The starting design is a 71-residue minibinder that lays two helices against a response regulator from Pedobacter, or possibly one domain of that protein.

Target sequence: MMEKRILVVDNDDEMGDLFKEIFNDGSYTIFFHEETDDVFELIKAHDPHVIVLDYNLNGTNGGELCRQIKQNSEVSDIPVILFSGFPKAIYAAENYGYDAFIEKPFDIDEIKETIDTQIDRSTL

Starting binder sequence: MRRGESRAERRRRLEIQLRLYRLQLRRVKRRLAEAAAAGDDDPEQKREDEAHARRLRRQIERILRELRELQ

The two are predicted to dock like this:
């Protein structure tokens, strides 16, 4: 059985708990962080199959983290999903290179389908 | 109700969804309050946030009704 590793960066730790409950069938491992000074250290530590970034993070935005990931050829093939609860953030996110964008609020099915789709595409 | 979903599975799914919506409603309400206190009132952002909060409240009400029906 192949473990699917999801790295989540979101400034609300209840989101981490929710991800663990949503992906609760033994096939996934959730690595949750409220913030990061160095997203590449998180990638190295967890070797994720998909990265989920909230757009609004303390001290930076998730789109800039996505840009950093996509500009680094060693990790640019890892899918990045941006989550945003605010449509205005969409205008700022257009050049970040994300693989999928989810506007909050969203339901559980949208989260699962988007994450599973991105993992499946990256393991071809 | 989803095909093949047990009553217990539906209740659990609704409870997780309720927590997800309540988390987002708290974030929107906090943002609205902080903008008002700082006098930083972008009218378009405020209108979008208020519409977003209304939509979240409607979804929360729907889920609470569905949970009540499972009692």
């Amino acid at each position: 059985m192949m473990e699917k590793r999801i790295l989540v960066v979101d400034n609300d730790d209840e989101m981490g708990d929710l991800f663990k409950e949503i992906f609760n069938d033994g096939s996934y491992t959730i690595f949750f962080h409220e913030e990061t000074d160095d997203v590449f250290e998180l990638i190295k530590a967890h070797d994720p199959h998909v990265i989920v970034l909230d757009y609004n993070l303390n001290g930076t935005n998730g789109g800039e983290l996505c840009r950093q990931i996509k500009q680094n050829s060693e990790v640019s093939d890892i899918p990045v999903i941006l989550f945003s609860g605010f449509p205005k953030a969409i205008y700022a996110a257009e050049n970040y290179g994300y693989d999928a964008f989810i506007e909050k609020p969203f339901d559980i099915d949208e989260i699962k389908e988007t994450i599973d789709t991105q993992i499946d595409r990256s393991t071809l | 109700m989803r095909r093949g979903e047990s009553r217990a599975e539906r209740r659990r799914r609704l409870e997780i969804q309720l927590r997800l919506y309540r988390l987002q409603l708290r974030r929107v309400k906090r943002r609205l309050a902080e903008a008002a206190a700082a006098g930083d009132d972008d009218p378009e952002q405020k209108r979008e946030d208020e519409a977003h909060a209304r939509r979240l409240r409607r979804q929360i009400e729907r889920i609470l009704r569905e949970l009540r029906e499972l009692q």

The binder's first helix runs past the target's nonpolar M15, L18, I22, F106 and I108, and its arginines pair with the target's acidic D10, E14 and E21. The second helix reaches the target loops bearing G85 and P105. Every structure and every effect on binding here comes from computer prediction, not from measurement. Each variant carries substitutions in the binder and is compared with the parent, the best design so far.

## Position 31

R31, on the first helix, rests against target F86. What does R31W do, offering one aromatic ring to another? The variant is about as likely to bind as the parent, by the model, and is not kept. The tryptophan finds no lasting partner, while binder R27 gains a hydrogen bond to target N11. The original contact with F86 seems dispensable.

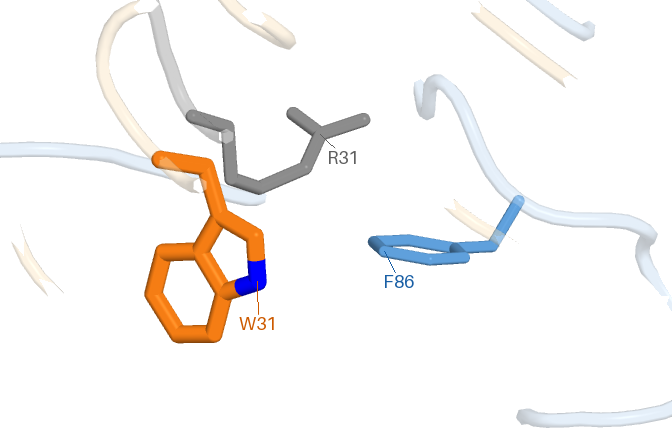
R31W beside target F86, with the old side chain gray, the new one orange and target residues blue. Dashes in these pictures mark polar contacts in a single prediction; some don't hold up in repeat predictions, and the text doesn't count them.

## Positions 21 and 31

Y21, on the first helix, lies against target P105, and R31 against target F86. How do the conservative substitutions Y21F and R31K fare together? They give a poorer predicted binder. F21 keeps P105 and adds target F106, while K31 only grazes F86. These contacts do not explain the decline, and neither substitution can be singled out.

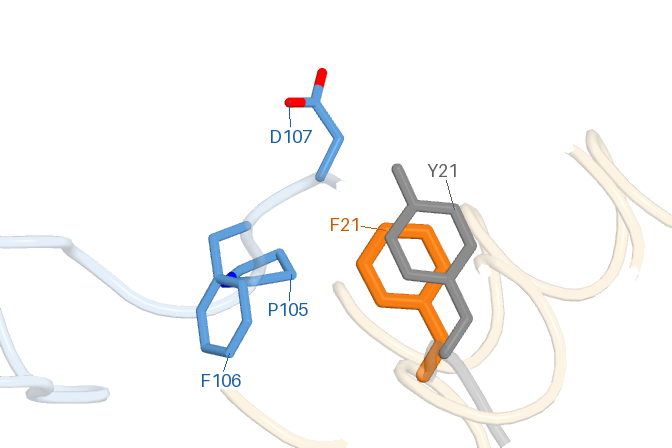
Y21F with target P105, F106 and D107.

## Position 19

R19, on the first helix, forms salt bridges with target E14 and E21 and leans on target L18. What happens with the small, polar side chain of R19S? The substitution is computed to be unfavorable. Serine hardly reaches L18, and the salt bridges are gone. Arginine probably suits this spot because its long stem can cover a leucine while its charged tip meets the glutamates.

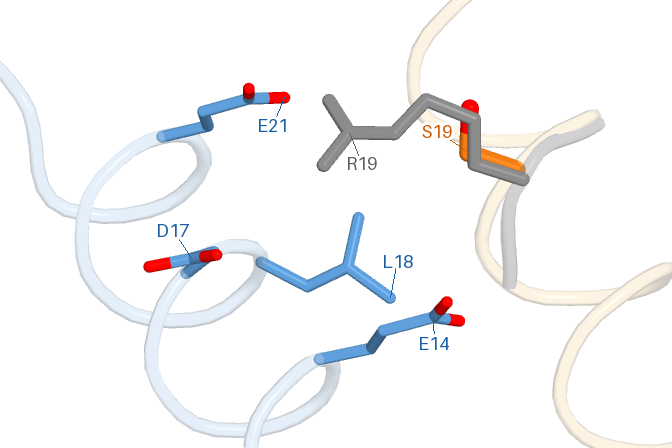
R19S with target E14, D17, L18 and E21.

## Positions 19 and 24

R19 spans target E14, L18 and E21, and Q24, farther along the helix, touches target K104. What follows from combining R19Y with Q24S? The variant is much less likely to bind, by the model. It cannot be placed reliably on the target, so its contacts are unknown. Losing the charge at 19 may contribute, but the shorter side chain at 24 could matter too.

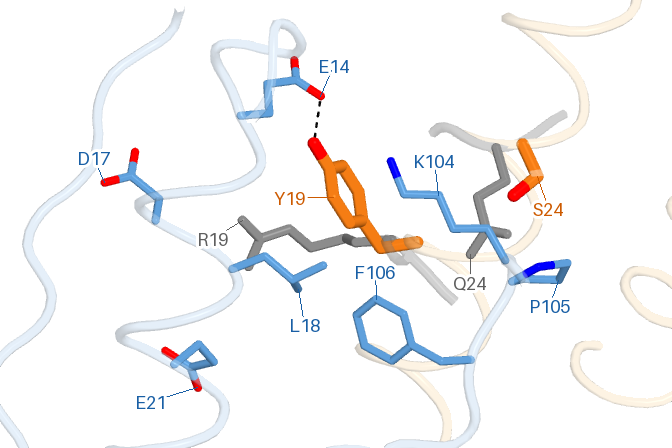
R19Y and Q24S with target E14, L18, E21, K104 and F106.

## Position 26

R26, on the first helix, makes a salt bridge with target E14. How does the complex respond when R26E reverses the charge? The substitution is predicted to destabilize it. E26 has no persistent contact with the target, although binder D49 now meets target F86. A carboxylate is presumably a poor match for the acidic surface around E14.

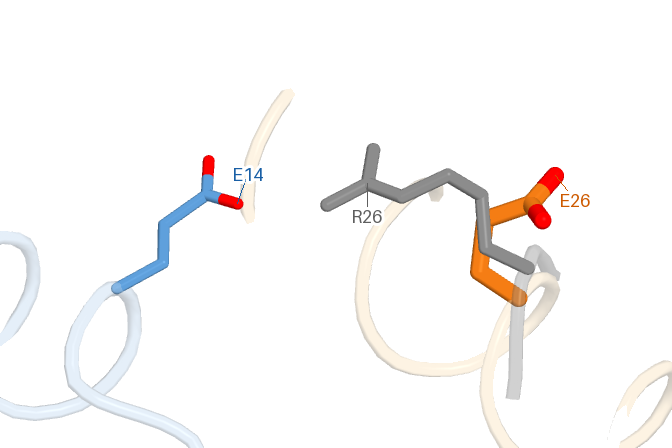
R26E with target E14.

## Positions 2 and 48

R2, in the binder's opening loop, pairs with target D109, and E48, on the second helix, just brushes target P87. What comes of placing aromatics at both, with R2F and E48Y? The pair is computed to be roughly neutral, and the parent stays. F2 gives up the salt bridge, Y48 settles against target F86 and P87, and binder R31 comes near the similarly charged target K104. Gains and losses may cancel, or none may matter much.

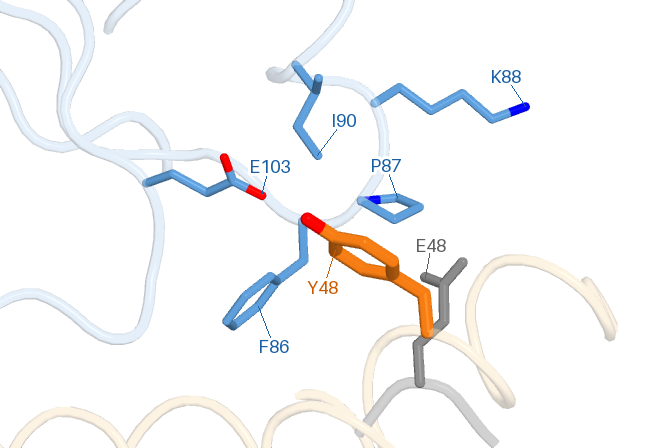
E48Y with target F86, P87, K88, I90 and E103.

## Position 24

Q24 lies against target K104. What if Q24M swaps its amide for a nonpolar side chain of similar length? The result is a far poorer predicted binder. Methionine contacts target F106 instead, and binder R19 loses its salt bridge to target E14. The effect thus extends along the helix, which suggests that a nonpolar group here changes how the binder sits.

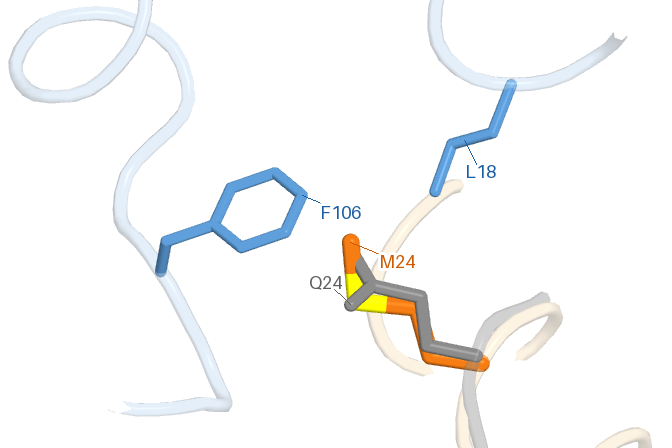
Q24M with target L18 and F106, the old binder overlaid on the new pose.

## Position 16

I16, on the first helix, nestles against target I22 and I108. Does trimming one carbon with I16V matter? Predicted binding is essentially unchanged, and isoleucine is retained. Valine keeps I108 and touches target E21 in place of I22. A compact, branched, nonpolar side chain appears to be enough.

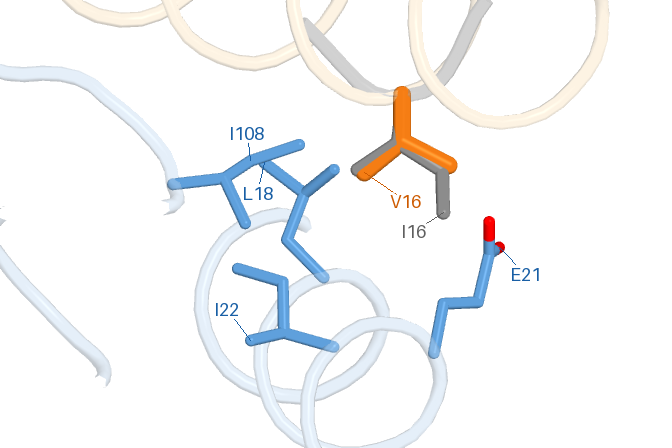
I16V with target L18, E21, I22 and I108.

## Position 20

L20, on the first helix, sits among target M15, L18, F106 and I111. What does L20N do, with a similar size but a polar end? The variant is less likely to bind, by the model. Asparagine touches target L18, P105 and F106 and hydrogen-bonds to the F106 backbone, but loses M15 and I111. Binder R19 also lets go of target E14. New hydrogen bonds, here and from binder Q24 and R27, apparently cannot make up for leucine's fit in an oily pocket.

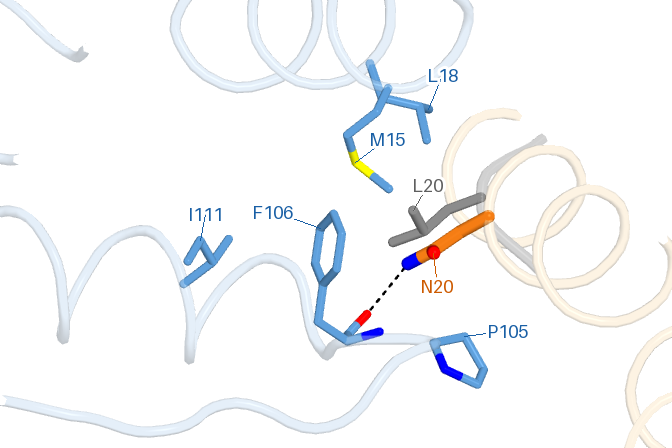
L20N with target M15, L18, P105, F106 and I111.

## Position 26 again

R26 pairs with target E14. What is the effect of R26K, which puts the positive charge on a different side chain? It is predicted to leave the complex about as stable as before, so the parent is unchanged. Lysine forms its salt bridge with target D12 instead. Taken with R26E, this suggests that the charge matters more than which acid receives it.

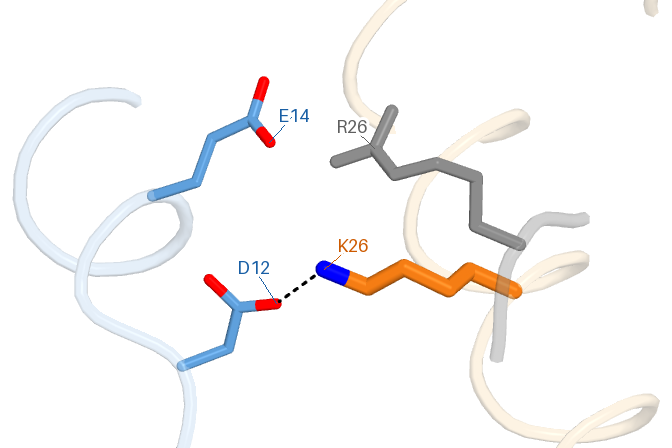
R26K with target D12 and E14.

## Positions 27 and 28

On the first helix, R27 forms a salt bridge with target D10 but lies near the positive target K104, while V28 has no regular partner. How do R27V and V28A work out? Together they are computed to be strongly unfavorable. V27 touches target D12, A28 stays clear of the target, and binder R31 moves from target F86 to N56. Valine may be ill suited to this polar patch, but alanine could also have altered the binder's own structure.

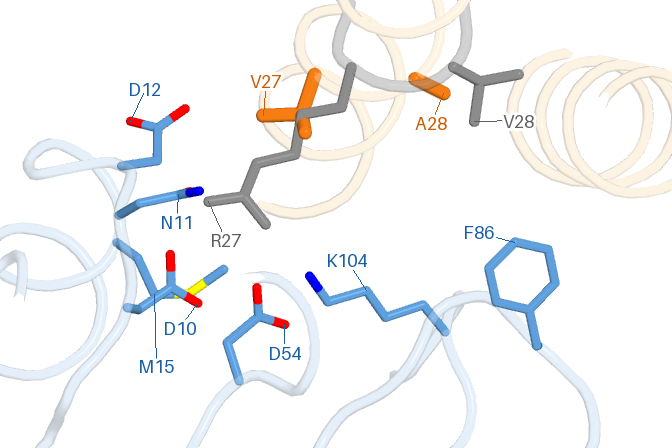
R27V and V28A with target D10, N11, D12, D54 and K104.

## Positions 19 and 42

R19 engages target E14, L18 and E21, and D42, in the loop between the binder's helices, pairs with target K88. What do R19V and D42R bring? This variant is a much poorer predicted binder, and the model finds no dependable arrangement for it. Valine cannot form salt bridges, and arginine at 42 could repel K88, so either substitution might be responsible.

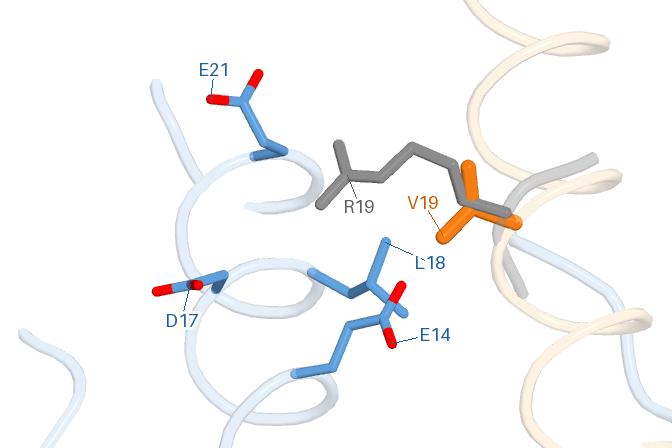
R19V with target E14, D17, L18 and E21.

## Positions 21 and 23

Y21 touches target P105, and L23, on the same helix, covers target D12, E14 and M15. Where do Y21K and L23A leave the design? They are predicted to destabilize the complex severely, and the binder's placement becomes uncertain. Removing two sizable side chains from the interface plausibly costs much of the helix's grip, though their shares cannot be separated.

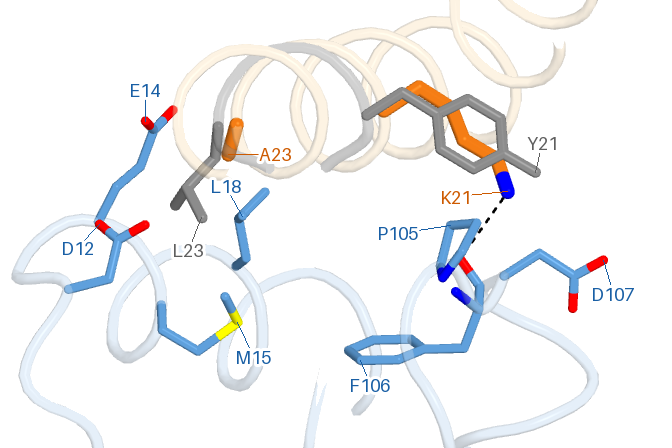
L23A and Y21K with target D12, E14, M15, P105 and F106.

## Position 49

D49, on the second helix, makes no consistent contact with the target. What does a nonpolar side chain do there, in D49V? By the model, the likelihood of binding hardly moves, and the substitution is set aside. Valine does reach target F86. As with Y48, a new contact on this ring brings no evident gain.

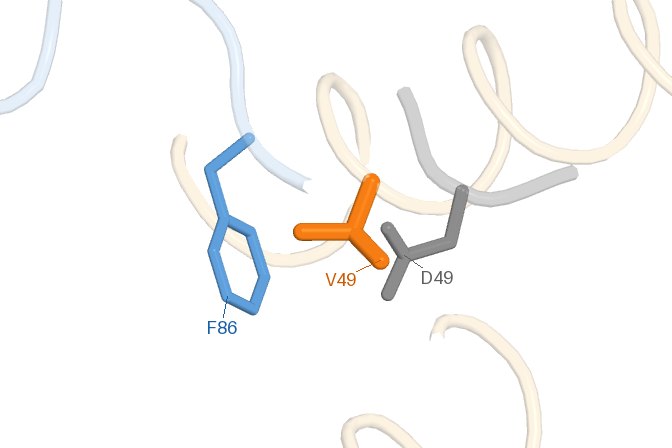
D49V with target F86.

## Position 24 again

Q24 rests on target K104. How does Q24D fare, bringing a negative charge toward that lysine? The substitution is computed to be unfavorable. Aspartate still touches K104 but forms no salt bridge, and binder R31 loses target F86. Since methionine also does poorly, the position may need both glutamine's reach and its neutral, polar tip.

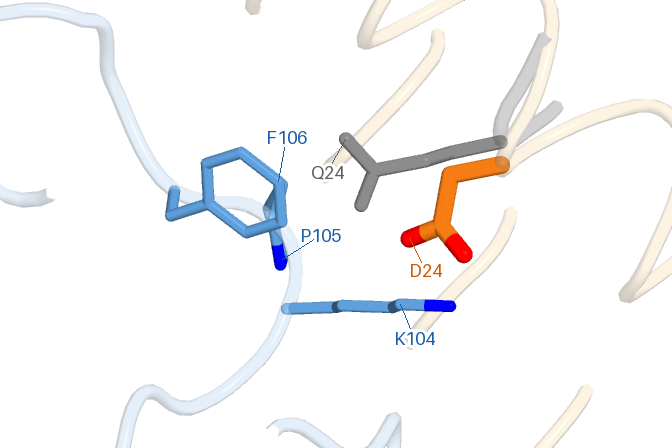
Q24D with target K104, P105 and F106.

## Position 16 again

I16 contacts target I22 and I108. What happens when I16Y puts a large ring there? Binding becomes far less likely, by the model, and no trustworthy pose emerges. Given that valine is tolerated, the likely explanation is that tyrosine is too bulky for the space.

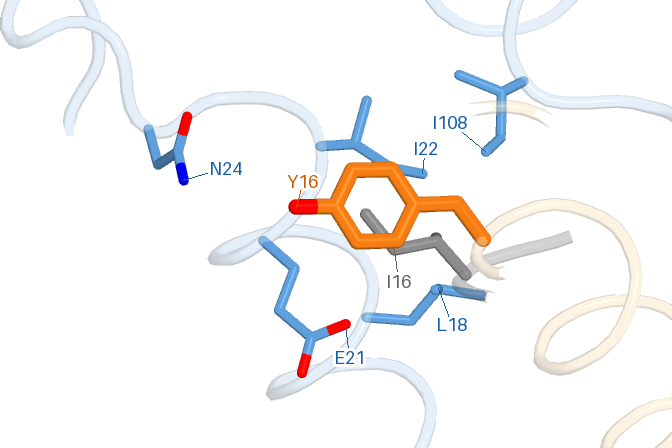
I16Y with target L18, E21, I22, N24 and I108.

## Position 55

R55, on the second helix, only skims target P105. What does an aromatic side chain do here, in R55F? The variant is a better predicted binder and becomes the parent. Phenylalanine lies against P105, while binder Y21 loses its contact with that proline. Aromatic faces often stack well on proline rings, which probably accounts for the gain.

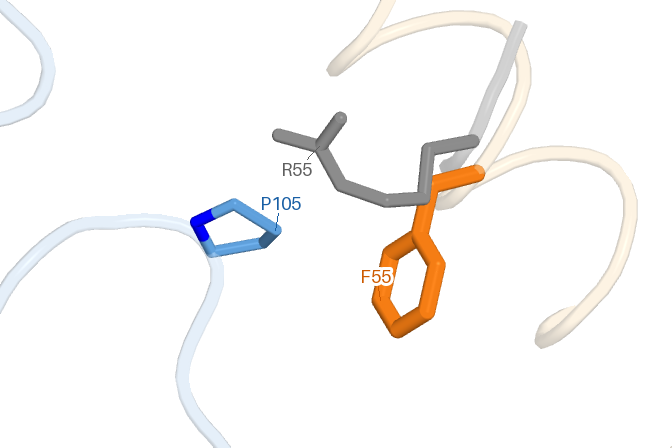
R55F with target P105.

## Positions 19 and 31

In the new parent, R19 pairs with target E14 and leans on target L18, and R31 touches target F86. What do R19E and R31P do together? They are predicted to destabilize the complex and are dropped. E19 sits near target E21, acid beside acid, and P31 is out of contact. Binder I16 and L20 lose target I22 and I111, respectively. Repulsion is a plausible cause, but proline may also disturb the helix.

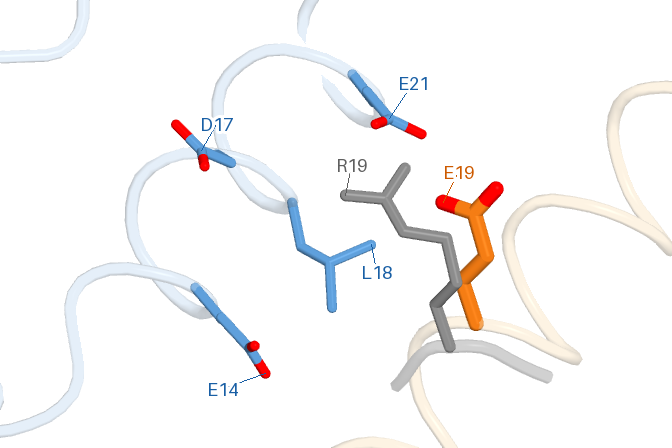
R19E with target E14, D17, L18 and E21.

## Positions 27 and 52

R27 now forms salt bridges with target D10 and D54, still close to the positive target K104. H52, on the second helix, touches target P105 and hydrogen-bonds to the K104 backbone. What is the result of R27Q with H52R? The combination is computed to be favorable and is carried forward.

Q27 gives up the salt bridges and hydrogen-bonds to K104. R52 keeps the histidine's contacts, adds a salt bridge with target E103, and both touches target G85 and hydrogen-bonds to its backbone. Relief of repulsion at 27 and longer reach at 52 could each help, but neither is tested alone.

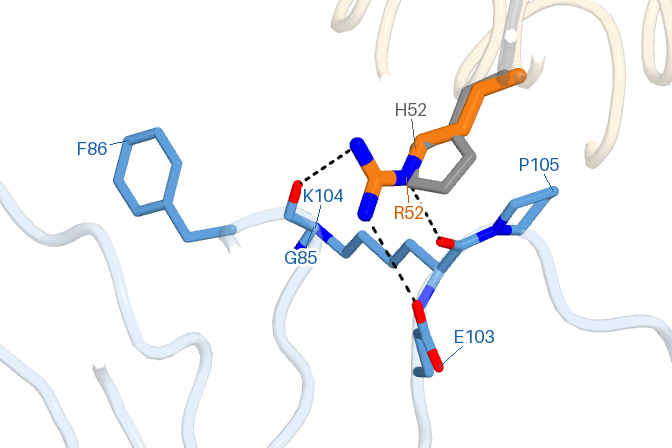
H52R with target G85, F86, E103, K104 and P105.

## The resulting design

The best design overall carries R27Q, H52R and R55F. It is a much better predicted binder than the starting design, and its interface is modelled with confidence.

Final binder sequence: MRRGESRAERRRRLEIQLRLYRLQLRQVKRRLAEAAAAGDDDPEQKREDEARARFLRRQIERILRELRELQ

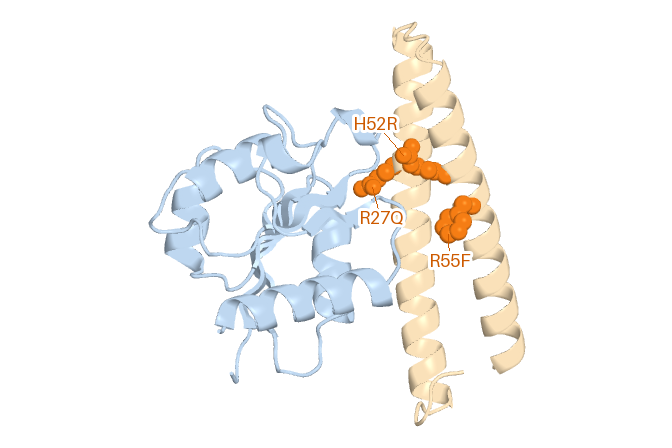
The whole final complex, with the target pale blue, the binder pale orange and the side chains that differ from the start as orange spheres.

## What this target wants

Along the binder's first helix, the predictions favor a compact, branched side chain at 16 against target I108, and leucine at 20 among target M15, L18 and F106. Leucine at 23 extends that cover, though it is changed only in a pair. Beside this nonpolar strip, they favor arginine at 19 and arginine or lysine at 26, facing the target's acidic D12, E14 and E21. Glutamine is preferred at 24, where it ends up hydrogen-bonded to the target's F106 backbone.

Around target E103, K104 and P105, the predictions favor phenylalanine at binder position 55 and, as a pair, glutamine at 27 with arginine at 52. Added contacts with target F86 show no clear benefit.

The predictions argue against tyrosine's bulk at 16, polar asparagine at 20, methionine or aspartate at 24, and a negative charge at 26. They also discourage giving up the arginine at 19, since every variant that does so is a poorer predicted binder.